Scientist: The target is an antibiotic biosynthesis monooxygenase from Kutzneria, and the binder is a 64-residue minibinder.

Target sequence: MAATEIRQPCEAPAGPRTLLRRRSHTTRRHSFGATCNDSPVILTIAEIRVRAGCGDAFVAASRGAIEHILSSPGCRSAKLTRSLEDPCRYLVITEWDSLESHTQQFYYSEHLVNWRSAVSEFFDDPPMVEHVSEVLDARGEL

Starting binder: MSVRERAIQLMYIIINEFEDFAWEYLYEMKRRGASPEELEEFRRFAKEVRGLLKEILREIKELQ

Predicted starting complex, target first:
């Protein structure tokens, strides 16, 4: 069987290439709609696998460096979590005013350069990043 | 915007795009069964390029 029949080579892989893909949205169509800022909050979920034995050092580096993310225009919050089931797995969960605040402003900024400079040495794999919009936000108000 | 300021902005783009390329390339090497020696060679190459890009950025920022 020759390898000439690569099944579905155009399928989006579940790997880092899918996570690192950015929508290249160069058309600025909505500057006139800026007065209506009712858009849902955008969450970015960045999964980071940290090399074995590096967890404490990664957390220590992140404590200072997470301010680089929070300083980016349009970032509302940033938190670092560690999986209870897999101690090498972390999520950086950030809130943004818009998708473009993350995919354009943050991605092409010194803030990302500085974040990566502080923490990327600890990564075992490329981070996997997903952008989601908030659909429901049910809070226990009493 | 000055040429210096434009160069700085371009350097941020270049550095971040290189990081994505380097990680994607390394991941693809692992998936294709690259040896530990081949992976380490690429890591050294990527580290050298990353260092040069950051040095260039620093020098541009220090210009008047």

Where is the site?

Colleague: Mainly along the target's helical residues from Tyr107 to Glu121 and the loop from Phe123 to Pro126. The binder's first helix makes most of the contacts. All structures and binding effects here are computational calls from predicted interfaces, not measurements.

Scientist: What happens when the binder takes Ile15Ala and Lys54Tyr together?

Colleague: Predicted binding is weaker. Ile15, on the first helix, rests against target Val113, which alanine hardly reaches. On the second helix, tyrosine trades Lys54's hydrogen bond to target Ser117 for packing against Val113 and Ser117. Lost hydrophobic cover may matter, but this step cannot separate the changes.

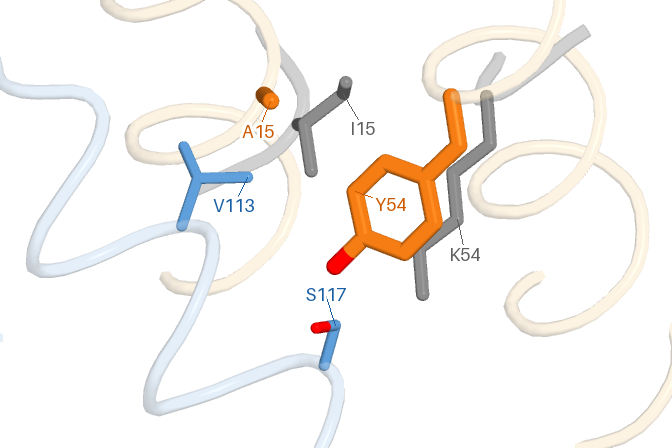
Ile15Ala and Lys54Tyr beside target Val113 and Ser117, with old side chains gray, new ones orange and target residues blue. The close-ups each come from a single predicted structure, whose polar contacts are dashed; the text follows the consensus of the predictions, so the two can differ.

Scientist: And Lys54Thr?

Colleague: Predicted binding is about the same. Threonine makes no lasting target contact, so the bond to Ser117 seems dispensable. The starting design remains the running best.

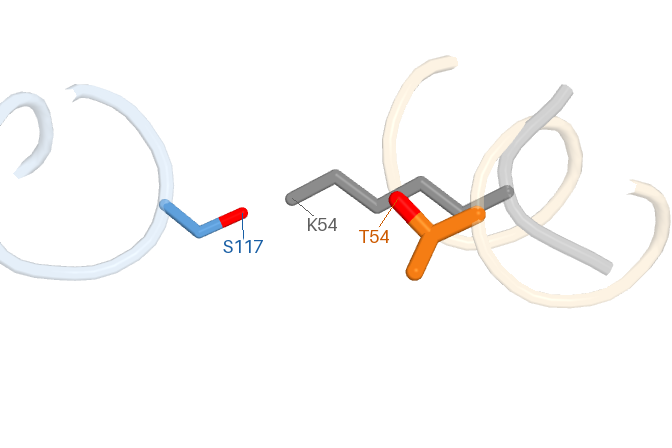
Lys54Thr near target Ser117.

Scientist: What about Tyr12Ile, on the first helix?

Colleague: That is a better predicted binder and becomes the running best. Isoleucine gives up tyrosine's hydrogen bond to target Glu110 but still lies against Ser109 and Glu110. Binder Glu19 and Trp23 gain contacts with target Ser120, and binder Arg43 with target Arg51. A compact side chain may let the binder settle more snugly.

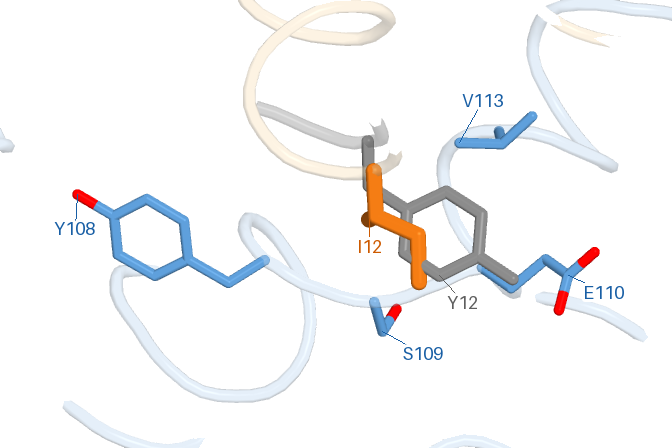
Tyr12Ile among target Tyr108, Ser109, Glu110 and Val113.

Scientist: How does Trp23Ala fare?

Colleague: It is about as likely to bind, by the model, and is not kept. Tryptophan spans target Ser120, Phe123, Asp125 and Pro126, while alanine touches only Pro126. A new hydrogen bond from binder Arg50 to Ser120 may compensate, or the broad contact may contribute less than it appears to.

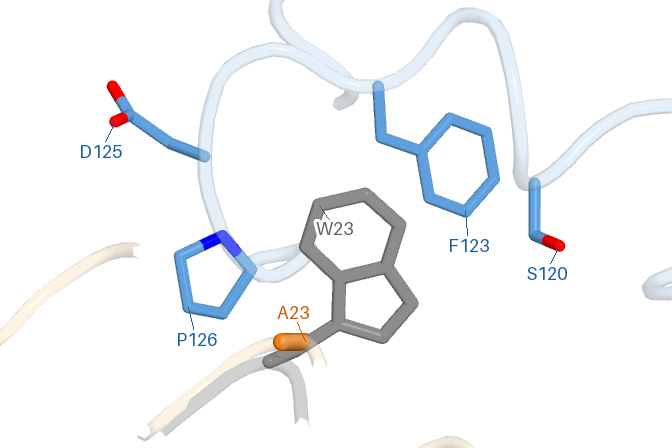
Trp23Ala with target Ser120, Phe123, Asp125 and Pro126.

Scientist: And Asn16Phe?

Colleague: Predicted binding is far weaker. Asn16, midway along the first helix, hydrogen-bonds to target Arg116 and the backbone of Tyr107, and nestles against Leu112. With phenylalanine, the model cannot place the binder reliably. A bulky ring with no hydrogen-bonding groups probably fits this polar spot badly.

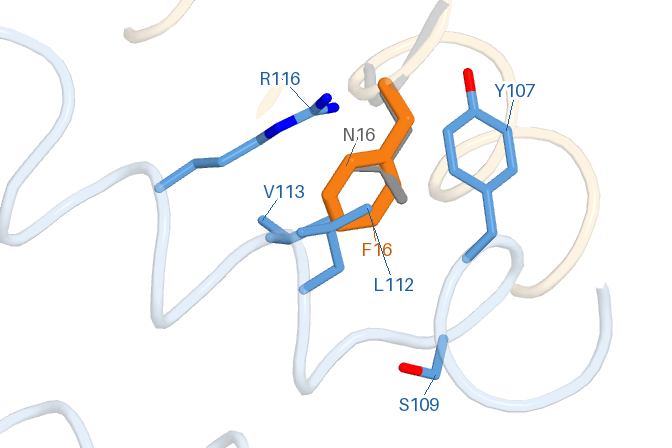
Asn16Phe, laid onto the earlier pose, with target Tyr107, Leu112 and Arg116.

Scientist: What does Lys54Arg do?

Colleague: It is computed to be neutral, so lysine stays. Arginine keeps the hydrogen bond to target Ser117 but loses the packing against Val113 that lysine has in the running best. As with threonine, the position looks tolerant.

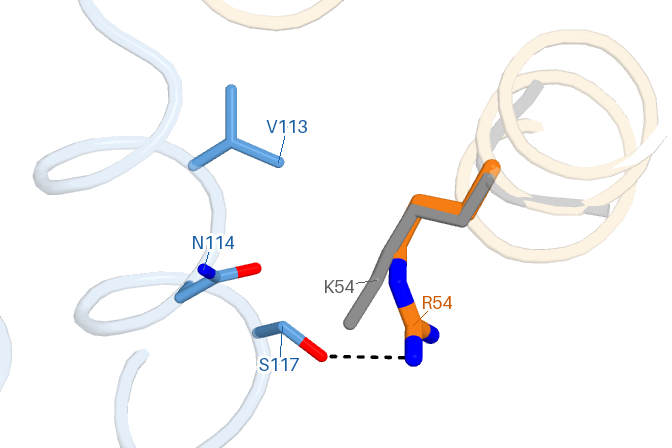
Lys54Arg beside target Val113, Asn114 and Ser117.

Scientist: How about Glu17Val?

Colleague: Predicted binding is essentially unchanged, and the change is dropped. The pose shifts, but both side chains merely graze target Tyr107, which suggests little is at stake in this swap.

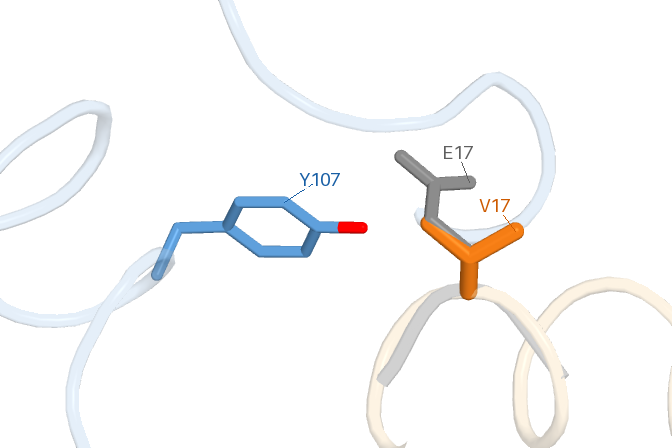
Glu17Val near target Tyr107, with the old binder laid onto the new pose.

Scientist: And Asp20Tyr?

Colleague: It gives a poorer predicted binder. Asp20 hydrogen-bonds to target Tyr107 and forms a salt bridge with target Arg116. Tyrosine hydrogen-bonds to Arg116 and reaches Pro126, but cannot pair charges. Binder Asn16 and Glu19 each lose a contact with Arg116 too, so the ring probably disturbs the network around that arginine.

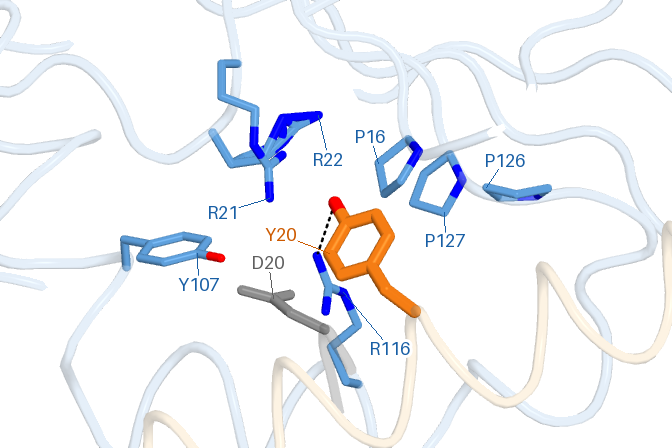
Asp20Tyr with target residues including Tyr107, Arg116 and Pro126.

Scientist: What comes of Asn16Ser?

Colleague: The design is much less likely to bind, by the model. Serine retains the hydrogen bond to target Tyr107's backbone, and its own backbone still bonds to Arg116. Gone are the side-chain bond to Arg116 and the packing against Leu112. Taken with phenylalanine, this suggests the spot needs both asparagine's size and its amide.

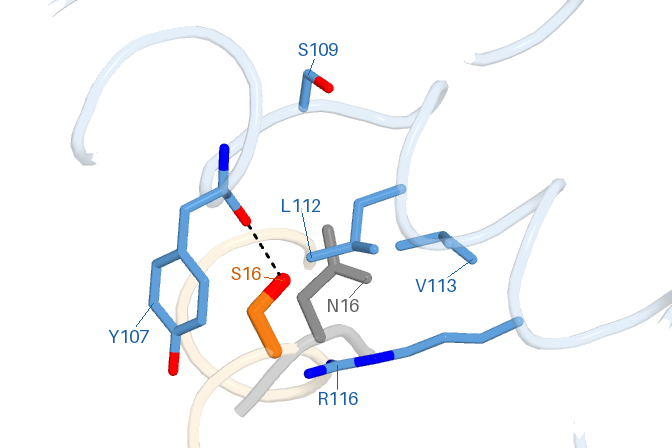
Asn16Ser with target Tyr107, Leu112 and Arg116.

Scientist: What about Ile12Phe?

Colleague: That change is computed to be unfavorable. The ring still meets target Ser109 and Glu110, but binder Arg43 loses its contacts with target Arg51 and Phe123, and binder Lys47 its salt bridge to target Glu121. Like tyrosine, phenylalanine may be too bulky for the second helix to seat well.

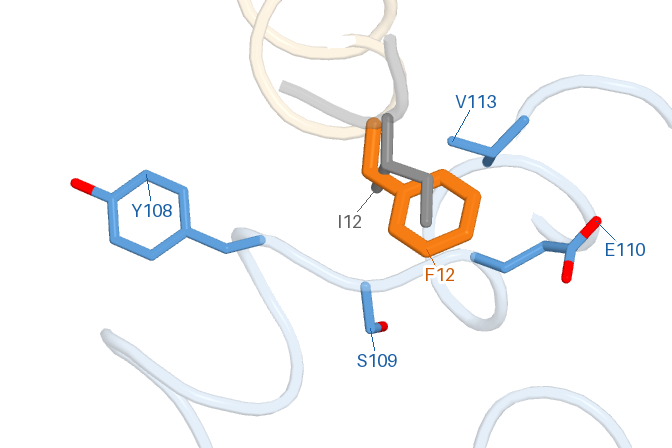
Ile12Phe among target Tyr108, Ser109, Glu110 and Val113.

Scientist: And Glu19Leu?

Colleague: Predicted binding weakens. Leucine lies along target Arg116 as glutamate does, but cannot hydrogen-bond to Ser120. Binder Arg50 bonds to that serine instead, apparently without making up the loss. A negative charge probably also suits the neighboring arginine.

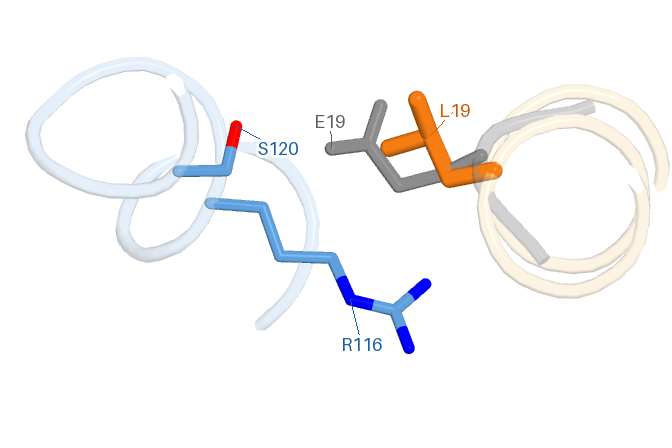
Glu19Leu beside target Arg116 and Ser120.

Scientist: How does Ile12Gly turn out?

Colleague: It is a far poorer predicted binder. The packing against target Ser109 and Glu110 disappears, leaving a faint touch on Val113, and binder Glu19 loses its bond to Ser120. Glycine also tends to destabilize helices. Position 12 seems to need some bulk, though less than a ring.

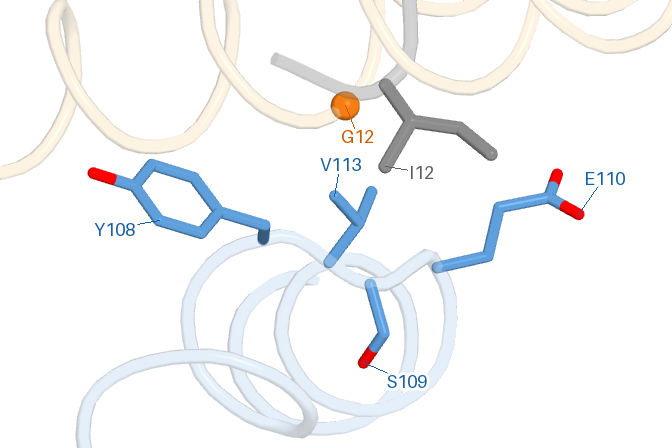
Ile12Gly among target Tyr108, Ser109, Glu110 and Val113.

Scientist: What about Ile13Thr together with Arg50Lys?

Colleague: Predicted binding is stronger, and both join the running best. Threonine leans on target Tyr108 as isoleucine does, and at position 50, on the second helix, either side chain only brushes target Ser120. Binder Arg43 switches from a salt bridge with target Asp124 to a hydrogen bond with its backbone. These contacts don't explain the gain, and neither change can be credited alone.

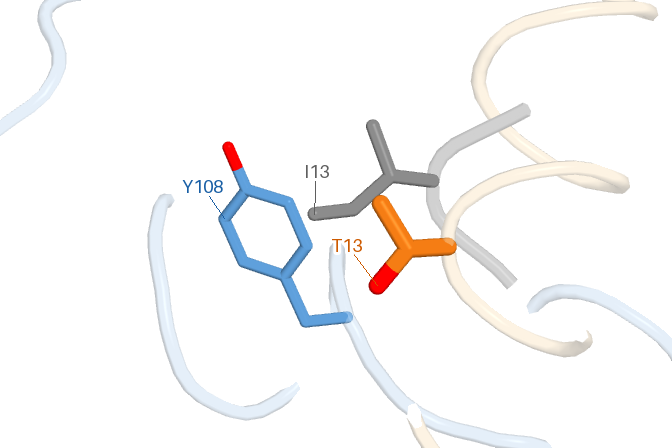
Ile13Thr beside target Tyr108.

Scientist: And Ile12Arg with Arg43His?

Colleague: The pair is computed to be strongly unfavorable. Arg12 keeps the packing and adds a salt bridge to target Glu110. His43 escapes Arg43's like-charge encounter with target Arg51, but loses the hydrogen bonds to the backbone of target Phe123 and Asp124. Binder Glu40's salt bridge to Arg51 also goes. Either change could be responsible.

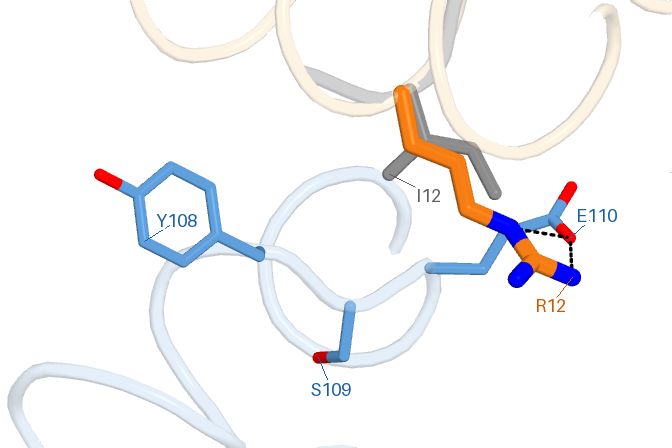
Ile12Arg with target Tyr108, Ser109 and Glu110, the old binder laid onto the new pose.

Scientist: What does Glu17Lys do?

Colleague: The design is more likely to bind, by the model, and becomes the running best. By this step Glu17 packs and hydrogen-bonds with target Tyr107, whereas lysine only skims Tyr107 and Tyr108. The contacts don't account for the gain. Removing negative charge seems insufficient as well, since valine is neutral in effect on an earlier design.

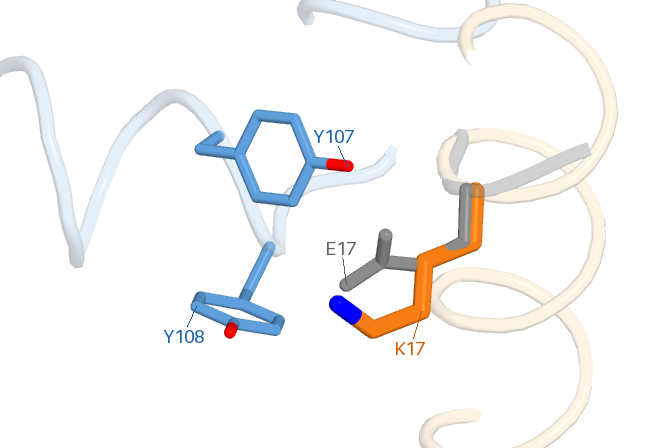
Glu17Lys near target Tyr107 and Tyr108.

Scientist: And Tyr27Phe?

Colleague: Predicted binding holds about level, so tyrosine stays. The pose shifts, and the ring loses target Asp125 but remains against Pro126. The hydroxyl appears to add little.

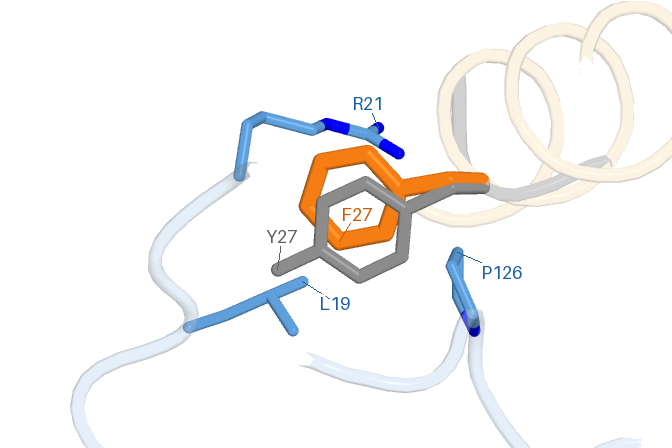
Tyr27Phe with target Leu19, Arg21 and Pro126, the old binder laid onto the new pose.

Scientist: Which design is best overall?

Colleague: The one carrying Tyr12Ile, Ile13Thr, Glu17Lys and Arg50Lys. It is a far better predicted binder than the start, with a confidently modelled interface.

Its sequence: MSVRERAIQLMITIINKFEDFAWEYLYEMKRRGASPEELEEFRRFAKEVKGLLKEILREIKELQ

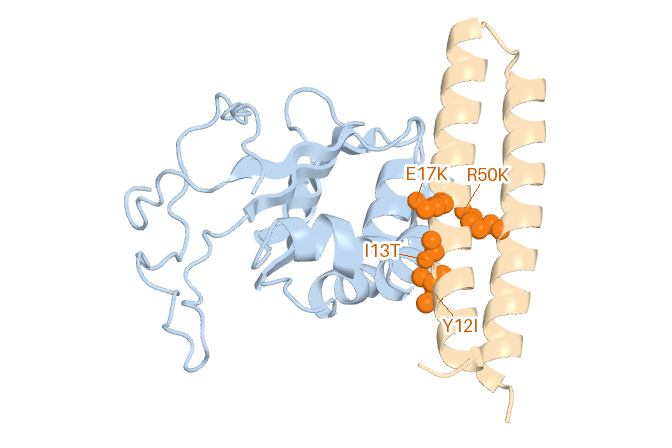
The whole final complex, with the target pale blue, the binder pale orange and side chains that differ from the start as orange spheres.

Scientist: So what does this target want from a binder?

Colleague: The predictions favor a polar core around target Arg116. Binder Asn16 supplies an amide that also reaches the target's backbone, Asp20 a carboxylate that pairs with Arg116 and bonds to Tyr107, and Glu19 another that reaches Ser120. Beside them, position 12 does best with a medium-sized, branched hydrophobic side chain against target Ser109 and Glu110.

They also favor Lys17, and Thr13 with Lys50, for unclear reasons. Ile15 and Arg43 are prudent to keep, though neither is changed alone. Positions 23, 27 and 54 tolerate the single changes tried. What the predictions disfavor is a ring or glycine at 12, a ring or a shortened side chain at 16, and trading the carboxylates at 19 or 20 for hydrophobic or aromatic bulk.